# Reshaping a minibinder against a GNAT acetyltransferase

The target is a GNAT family acetyltransferase from Eremococcus coleocola.

Target sequence: MENLVLVHVRPRHQKNVMAYRQAFLASGESMDGSSDLQDFTDFQAWYDQVQASSQRETVKAGWVPASQYICLQRGHQEVLGMLQFRHELNNYLKEIGGHIGYSVHPDYRNQGIAQTMLKEALKICYHQGMAKVLVTCHASNKASQKVIEACGGVRDESSFDPNSGEEVYRYWIQVN

Starting binder, 69 residues: MELSEEELRRLAERARREGYKVELRERGDEVILFVARPGQPRQFVIYSGSELNPEERRFVEEFLRRYRR

This is the structural model for those sequences.
């Protein structure tokens, strides 16, 4: 799919963000990289949490500053994917979450959206002065493994997610 | 506050008895405790010999107090 952009989520995206949420609820799949959108029935409450999380002064204790992006096709308003960039790593993120979490709308998979989002996020990380980026996925998630490896990911020691009971593959991507 | 390897192993055993999902991993000279409660989003990753954040400290202190009795 061509003409994809990552943009910061804004209030005008409400309708299509909530449609994205509904598509994942219908499929029963996890909505990674969405700042826990699945837990909010109210867009404004979710958006306020996203804004609070974007700044060190207001982010929850034990959490790190993070930026919430959506993926759009230029000239269109449908949300094709979501990506969260965590600006630093706490213990949880070092082992399980990584710098970047993402998801792709269930109806738009296998169109290169995940790989494009990750590549764009790596440019953001580079411009933030980072030398390397940690990206993770569950061992069962072969699609994400391929996307991360295609973007230059190199395996480090695996970790564990106690919620899923799965091994977590940890990849470092050099961005300079 | 920081916990030794022995304290993490003890914490893991007690959390397991309380119904938490628990895994211990050894990595070099340190032990890593992974703990989560089924059906709840809250989970912790705690390294031996590392300073606990406030939420980790609260969790650990609650278990330590309980098991001293």
């Amino acid at each position: 799919m061509e003409n994809l952009v990552l943009v910061h989520v804004r209030p005008r995206h409400q309708k299509n963000v909530m449609a994205y949420r509904q598509a994942f609820l219908a499929s029963g799949e996890s909505m990674d990289g969405s700042s826990d959108l699945q837990d909010f029935t109210d867009f404004q409450a979710w958006y306020d949490q996203v804004q609070a999380s974007s700044q060190r002064e207001t982010v929850k204790a034990g959490w790190v500053p993070a930026s919430q992006y959506i993926c759009l096709q230029r000239g269109h308003q449908e949300v094709l994917g979501m990506l969260q960039f965590r600006h630093e790593l706490n213990n949880y993120l070092k082992e399980i979450g990584g710098h970047i979490g993402y998801s792709v709308h269930p109806d738009y998979r296998n169109q290169g959206i995940a790989q494009t989002m990750l590549k764009e996020a790596l440019k953001i990380c580079y411009h933030q002065g980072m030398a390397k980026v940690l990206v993770t996925c569950h061992a069962s998630n072969k699609a994400s493994q391929k996307v991360i490896e295609a973007c230059g990911g190199v395996r480090d020691e695996s970790s564990f997610d106690p919620n899923s009971g799965e091994e977590v593959y940890r990849y470092w991507i050099q961005v300079n | 506050m920081e916990l030794s390897e022995e304290e993490l192993r003890r914490l893991a055993e007690r959390a397991r008895r309380e119904g938490y999902k628990v895994e211990l991993r050894e990595r070099g000279d340190e032990v890593i405790l992974f703990v989560a409660r089924p059906g709840q989003p809250r989970q912790f990753v705690i390294y031996s010999g590392s300073e606990l954040n406030p939420e980790e400290r609260r969790f650990v202190e609650e278990f330590l107090r309980r098991y001293r009795r």

Every structure and outcome here comes from computation, and none from measurement.

## The first two strands and the target's F160 and P162

Under E23D/R25L, predicted binding to the target is worse. In the parent sequence, both first-strand residues rest against the target's F160, and R25 forms a salt bridge with its E167. Aspartate shortens one side chain and leucine removes the other's charge. The mutant has no reliable pose, and either replacement could be responsible.

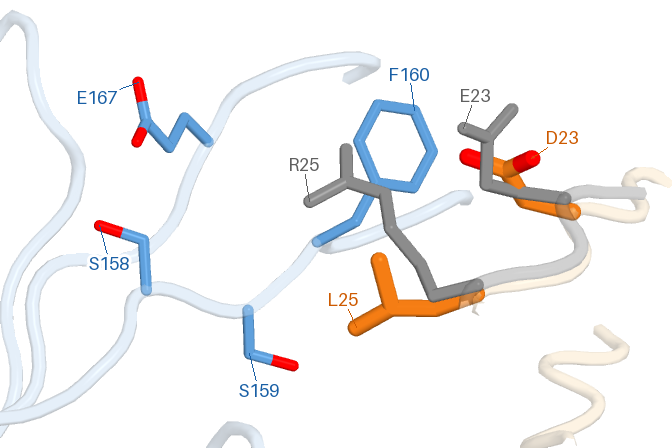
E23D/R25L near the target's F160 and E167, with old side chains gray, new ones orange and target residues blue. Only one of the repeated predictions is pictured each time, with dashes for its possible hydrogen bonds; a bond that most other predictions lack is treated as absent in the text.

Modelled engagement of the target by the F34D mutant wanes sharply. From the binder's second strand, F34 lies against the target's E95, F160 and P162. Aspartate gives up that broad nonpolar surface and puts a negative charge near E95, which probably explains why no convincing complex forms.

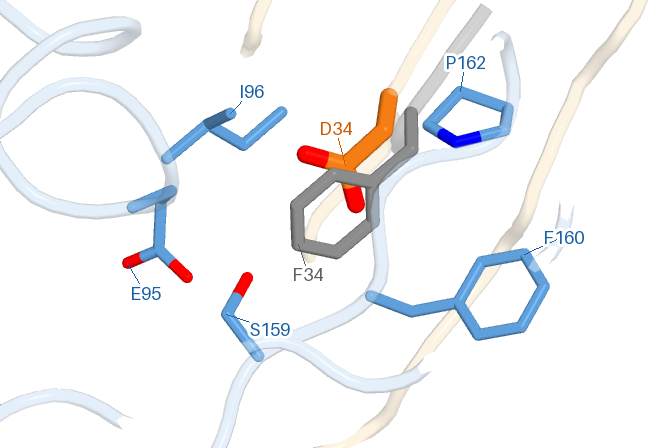
F34D beside the target's E95, F160 and P162.

Here's what K21R does to this binder: it leaves predicted affinity about the same. The first-strand lysine leans on the target's P162, while arginine instead hydrogen bonds to the backbone of neighbouring N163. It looks like an even trade, and the parent sequence keeps lysine.

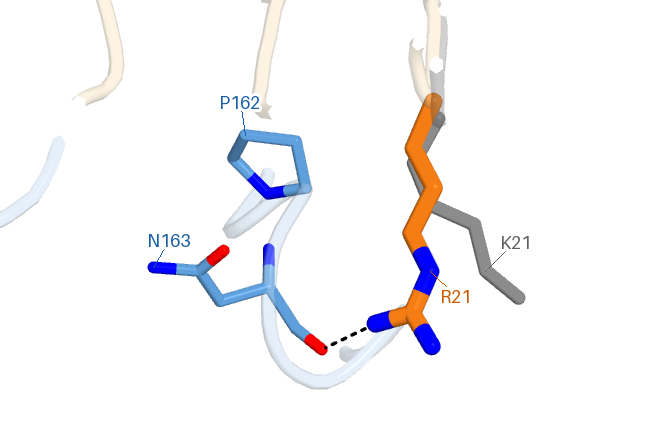
K21R next to the target's P162 and N163.

If I had to sum up the prediction for A36W in a word, it'd be worse. The binder's small second-strand alanine sits against the target's P162. Tryptophan may simply be too large for that spot, though the mutant's placement is too uncertain to show a clash.

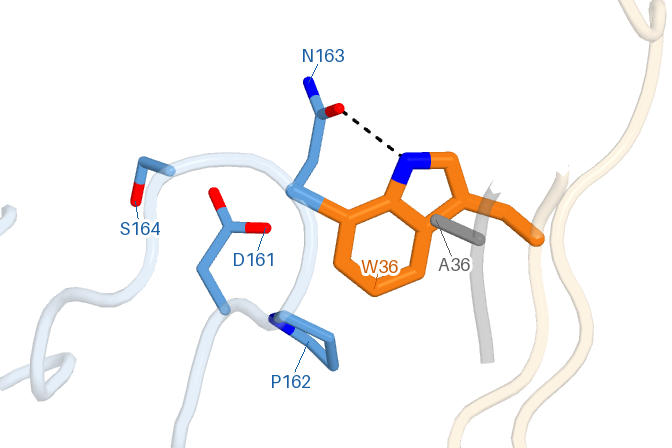
A36W by the target's loop at P162 and N163.

## The third strand and the target's helix

Relative to the parent sequence, Y47P makes the predicted interaction stronger. The third-strand tyrosine touches the target's N91 and E95 and hydrogen bonds to the latter. Proline keeps only the N91 contact, and the binder's V45 loses its backbone hydrogen bond to N91.

Elsewhere, the binder's N53 and P54 now meet the target's G62 and A61, and A36 reaches its N163. Proline usually suits strands poorly, so the gain may come from the binder settling differently against the target. Y47P joins the parent sequence.

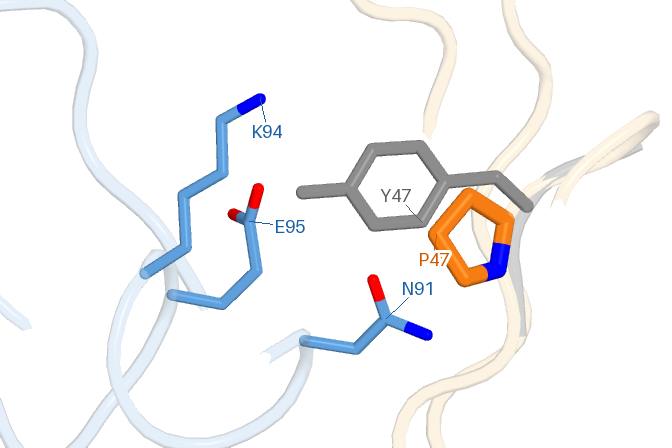
Y47P alongside the target's N91 and E95.

## The strands and the target's acidic residues

Under R27E/A36Q/E56D, binding is predicted to be far worse. On the first strand, R27 makes salt bridges with the target's E95 and E157 and a hydrogen bond to its S158 backbone. The binder's A36 touches the target's P162 and N163, while E56, in the second helix, only grazes N91. The mutant cannot be placed reliably. Charge reversal is a natural suspect, but the replacements cannot be separated here.

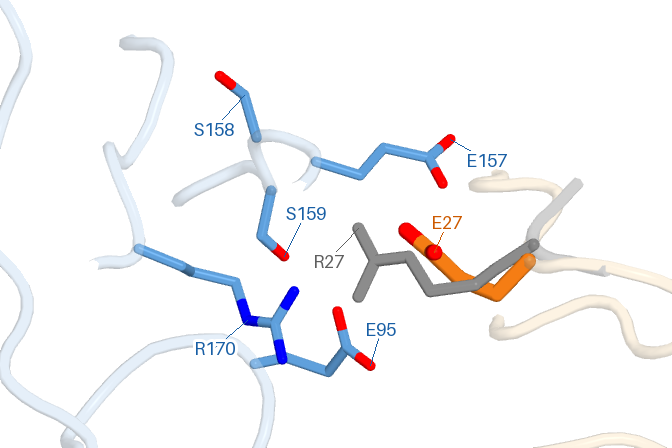
R27E near the target's E95, E157 and R170, with the mutant laid onto the parent's pose.

Predicted engagement by the E23K/R25W/I32V mutant falls steeply. Both of the first-strand residues that rest on the target's F160 change, and tryptophan cannot reproduce the salt bridge to its E167. The binder's I32, on the second strand, only brushes the target's E95 beforehand. With no trustworthy pose, the blame stays unassigned.

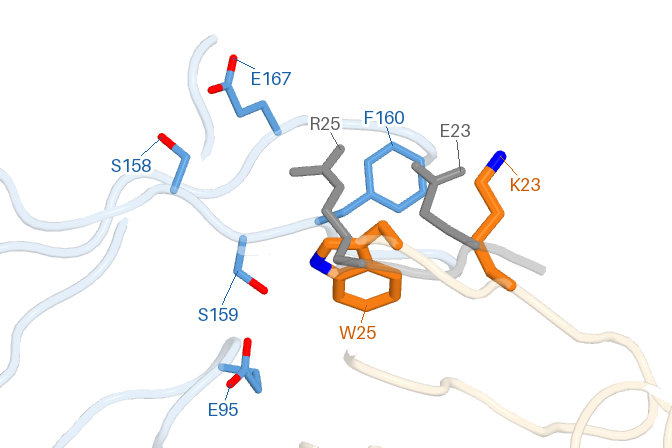
E23K and R25W around the target's F160 and E167.

Here's what R27E alone does: it greatly lowers predicted affinity. No credible complex emerges, so this replacement suffices for a loss like that of the earlier triple mutant containing it. Glutamate probably repels the target's E95 and E157, which arginine pairs with. The target's R170 is also close, but its positive charge evidently does not compensate.

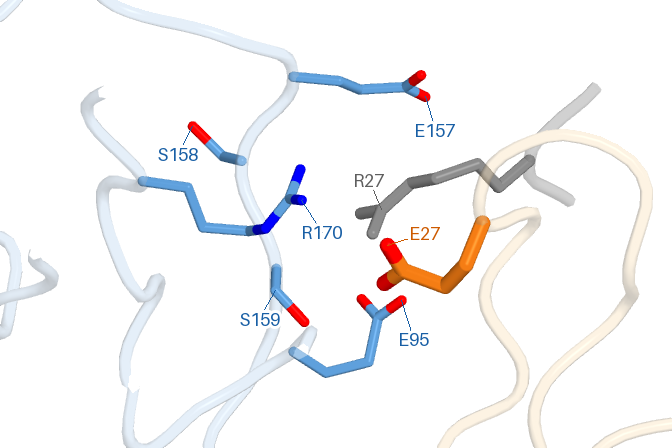
R27E overlaid on the parent's pose, by the target's E95, E157 and R170.

## The loop before the third strand

In a few words, the forecast for Q43Y is much worse. The binder's loop glutamine touches the target's Y92 and P162. Tyrosine keeps these, adds I96, D161 and N163, and hydrogen bonds to D161.

However, the binder's R25 loses its salt bridge to the target's E167, A36 leaves N163 and P54 leaves A61. The ring may win its local contacts by nudging the rest of the binder out of position.

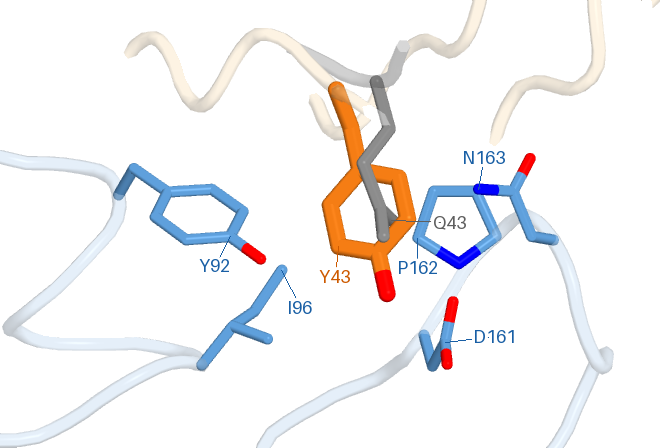
Q43Y among the target's Y92, I96, D161, P162 and N163.

Compared with the parent sequence, R27L/Q43R/N53D makes the modelled interaction far weaker. Leucine cannot form R27's salt bridges with the target's E95 and E157. Arginine brings length and charge beside the target's Y92 and P162, and aspartate charges the binder loop that meets its G62. The pose is unresolved, and any of these could contribute.

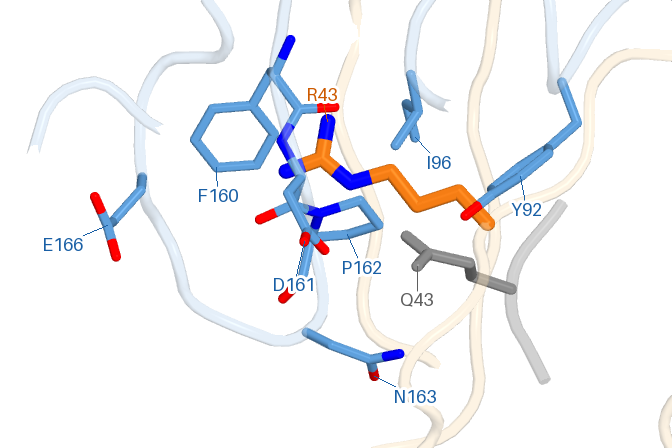
Q43R near the target's Y92, I96 and P162, with the mutant laid onto the parent's pose.

## The central face of the sheet

Under V45M, expected binding is far worse. The binder's third-strand valine nestles against N91, Y92, E95 and I96 of the target's helix. Methionine is also nonpolar, but longer and more flexible, and the mutant finds no dependable pose. The site seems to need a compact shape.

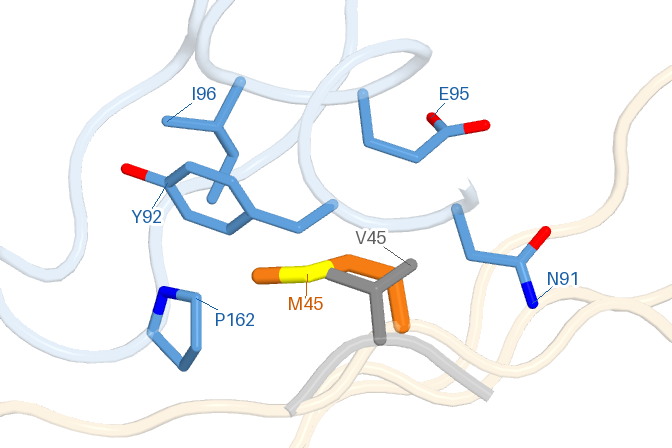
V45M facing the target's N91, Y92, E95 and I96.

Engagement by the R25D mutant drops heavily in the prediction, leaving no clear pose. Aspartate lacks the long stem that arginine lays against the target's F160, and it likely turns attraction to E167 into repulsion. This isolates position 25, and it fits the losses in the mutants carrying leucine or tryptophan there.

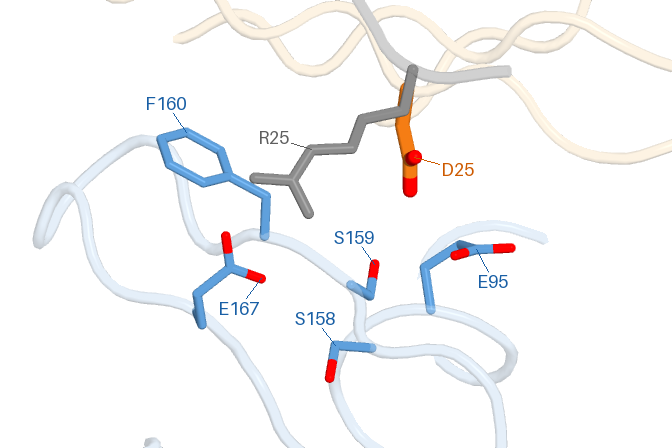
R25D superimposed on the parent's pose, near the target's F160 and E167.

Here's what F34Y/F44H does: it raises predicted affinity. Tyrosine keeps the ring against the target's E95, F160 and P162, reaches S159 and adds a hydrogen bond to E95. The binder's third-strand position 44 has no consistent target contact before or after.

The binder's I32 also settles against the target's E95, E56 meets N91 and N53 bonds to the G62 backbone, while A36 loses N163. The tyrosine hydroxyl offers a plausible explanation, but neither replacement is tested alone. Both enter the parent sequence.

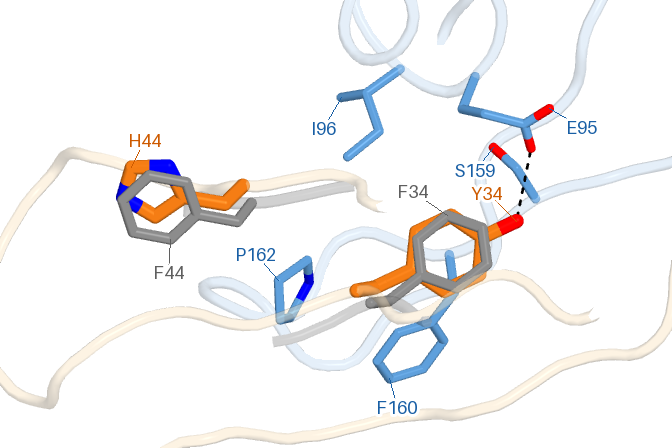
F34Y/F44H, shown with the target's E95, S159, F160 and P162.

## Contacts at the target's N163 and N91

The short verdict on A36Y/P41T/E56T is that it computes as much worse. Tyrosine puts another large ring where alanine meets the target's P162. The binder's loop residue P41 has a backbone hydrogen bond to the target's N163, which threonine could disturb by loosening the loop. At position 56, threonine may be too short to keep glutamate's hydrogen bond to N91. There is no reliable pose to distinguish these possibilities.

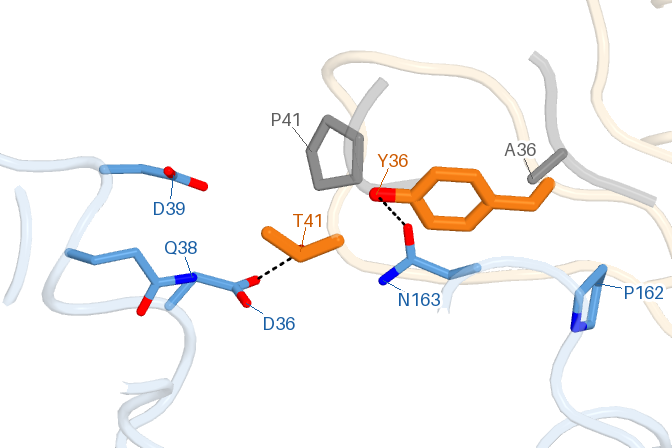
A36Y and P41T near the target's D36, P162 and N163.

Relative to the current parent sequence, K21R makes the predicted interaction neither stronger nor weaker. Lysine by now both touches the target's P162 and bonds to its N163 backbone. Arginine keeps these, extends to F160 and G165, and bonds to the P162 backbone.

Meanwhile, the binder's R25 shifts from the target's F160 toward S158 and S159, and N53 loses its hydrogen bond to G62. Gains and losses appear to cancel, so lysine stays.

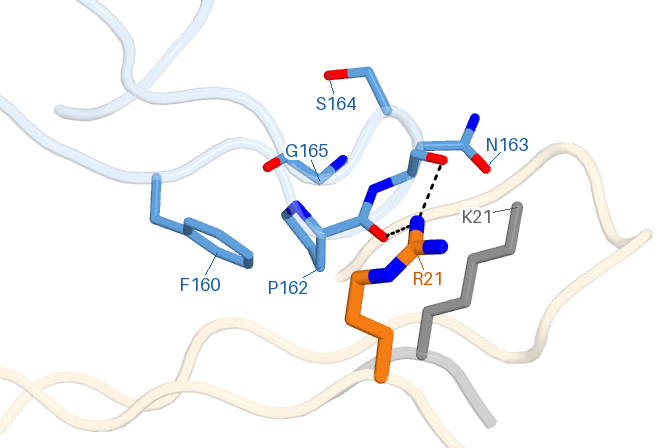
K21R along the target's F160, P162, N163 and G165.

Under V45I, modelled binding is far worse. Isoleucine touches the same target residues as valine: N91, Y92, E95 and I96. Yet the binder's I32 comes away from E95, and N53 loses its bond to the target's G62 backbone. These changes hardly explain so large a drop, but with the methionine result they suggest that even one extra carbon is too much.

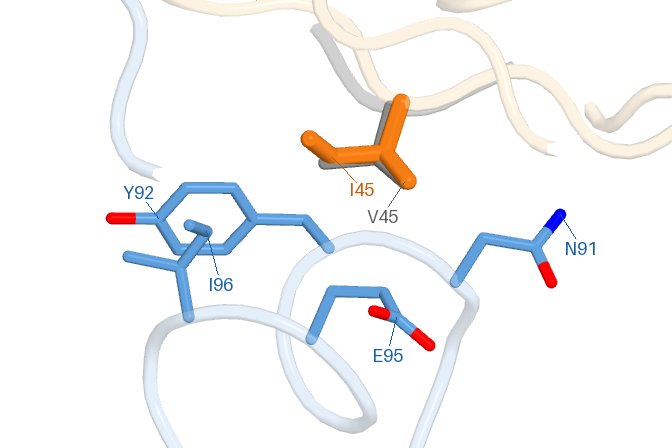
V45I against the target's N91, Y92, E95 and I96.

Predicted engagement by the K21R/Q43V/S50Q mutant intensifies. Arginine keeps lysine's contacts and adds a hydrogen bond to the side chain of the target's N163. In this parent, Q43 bonds to the target's Y92 and D161 and touches P162 and N163. Valine trades that network for compact nonpolar contact with I96 and P162.

Loop position 50 goes from no lasting contact to a glancing one with the target's N91. The binder's Q40 gains a backbone hydrogen bond to N163, while A36 leaves P162. Since K21R alone is neutral, the other replacements probably matter, individually or in combination. All three are kept.

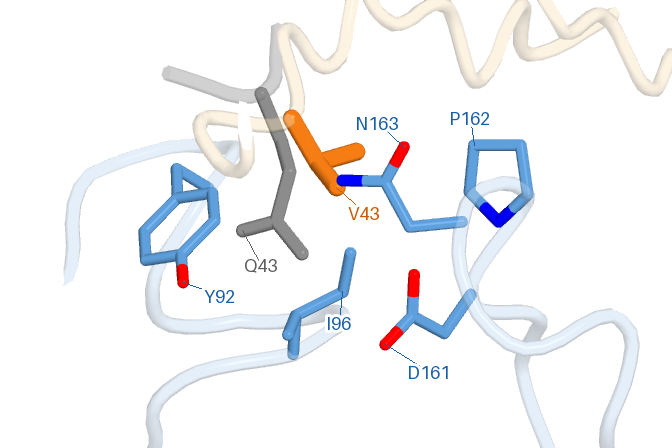
Q43V beside the target's Y92, I96 and P162.

## What this target wants from a binder

The best design carries K21R/F34Y/Q43V/F44H/Y47P/S50Q. It is predicted to bind far better than the starting binder, with a confidently modelled interface.

Final sequence: MELSEEELRRLAERARREGYRVELRERGDEVILYVARPGQPRVHVIPSGQELNPEERRFVEEFLRRYRR

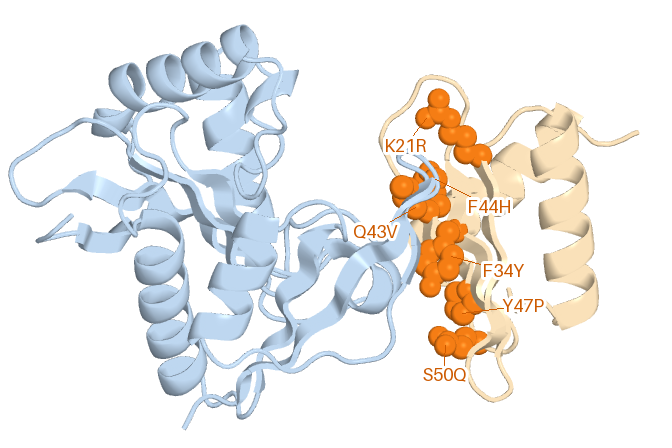
The final complex, with the target pale blue, the binder pale orange and side chains that differ from the start as orange spheres.

The predictions favor a sheet that spans the target's N91 to I96 helix and its E157 to E167 stretch. Long, positive side chains belong at binder positions 25 and 27, where arginines pair with the target's E167, E95 and E157. Position 34 favors an aromatic ring against the target's F160 and P162, and tyrosine there can also bond to E95.

Near the target's helix, compact residues are preferred: valine at binder position 45, proline at 47 and, on less direct evidence, valine at 43. Alanine remains the safest choice at 36, while 21 accepts lysine or arginine. The binder's loops and second helix add contacts with the target's N163, A61, G62 and N91.

The models argue against acidic residues at binder positions 25, 27 and 34, large rings at 36 and 43, and a longer side chain at 45. Extra contacts at one position are a poor guide when they come at the expense of the fit elsewhere.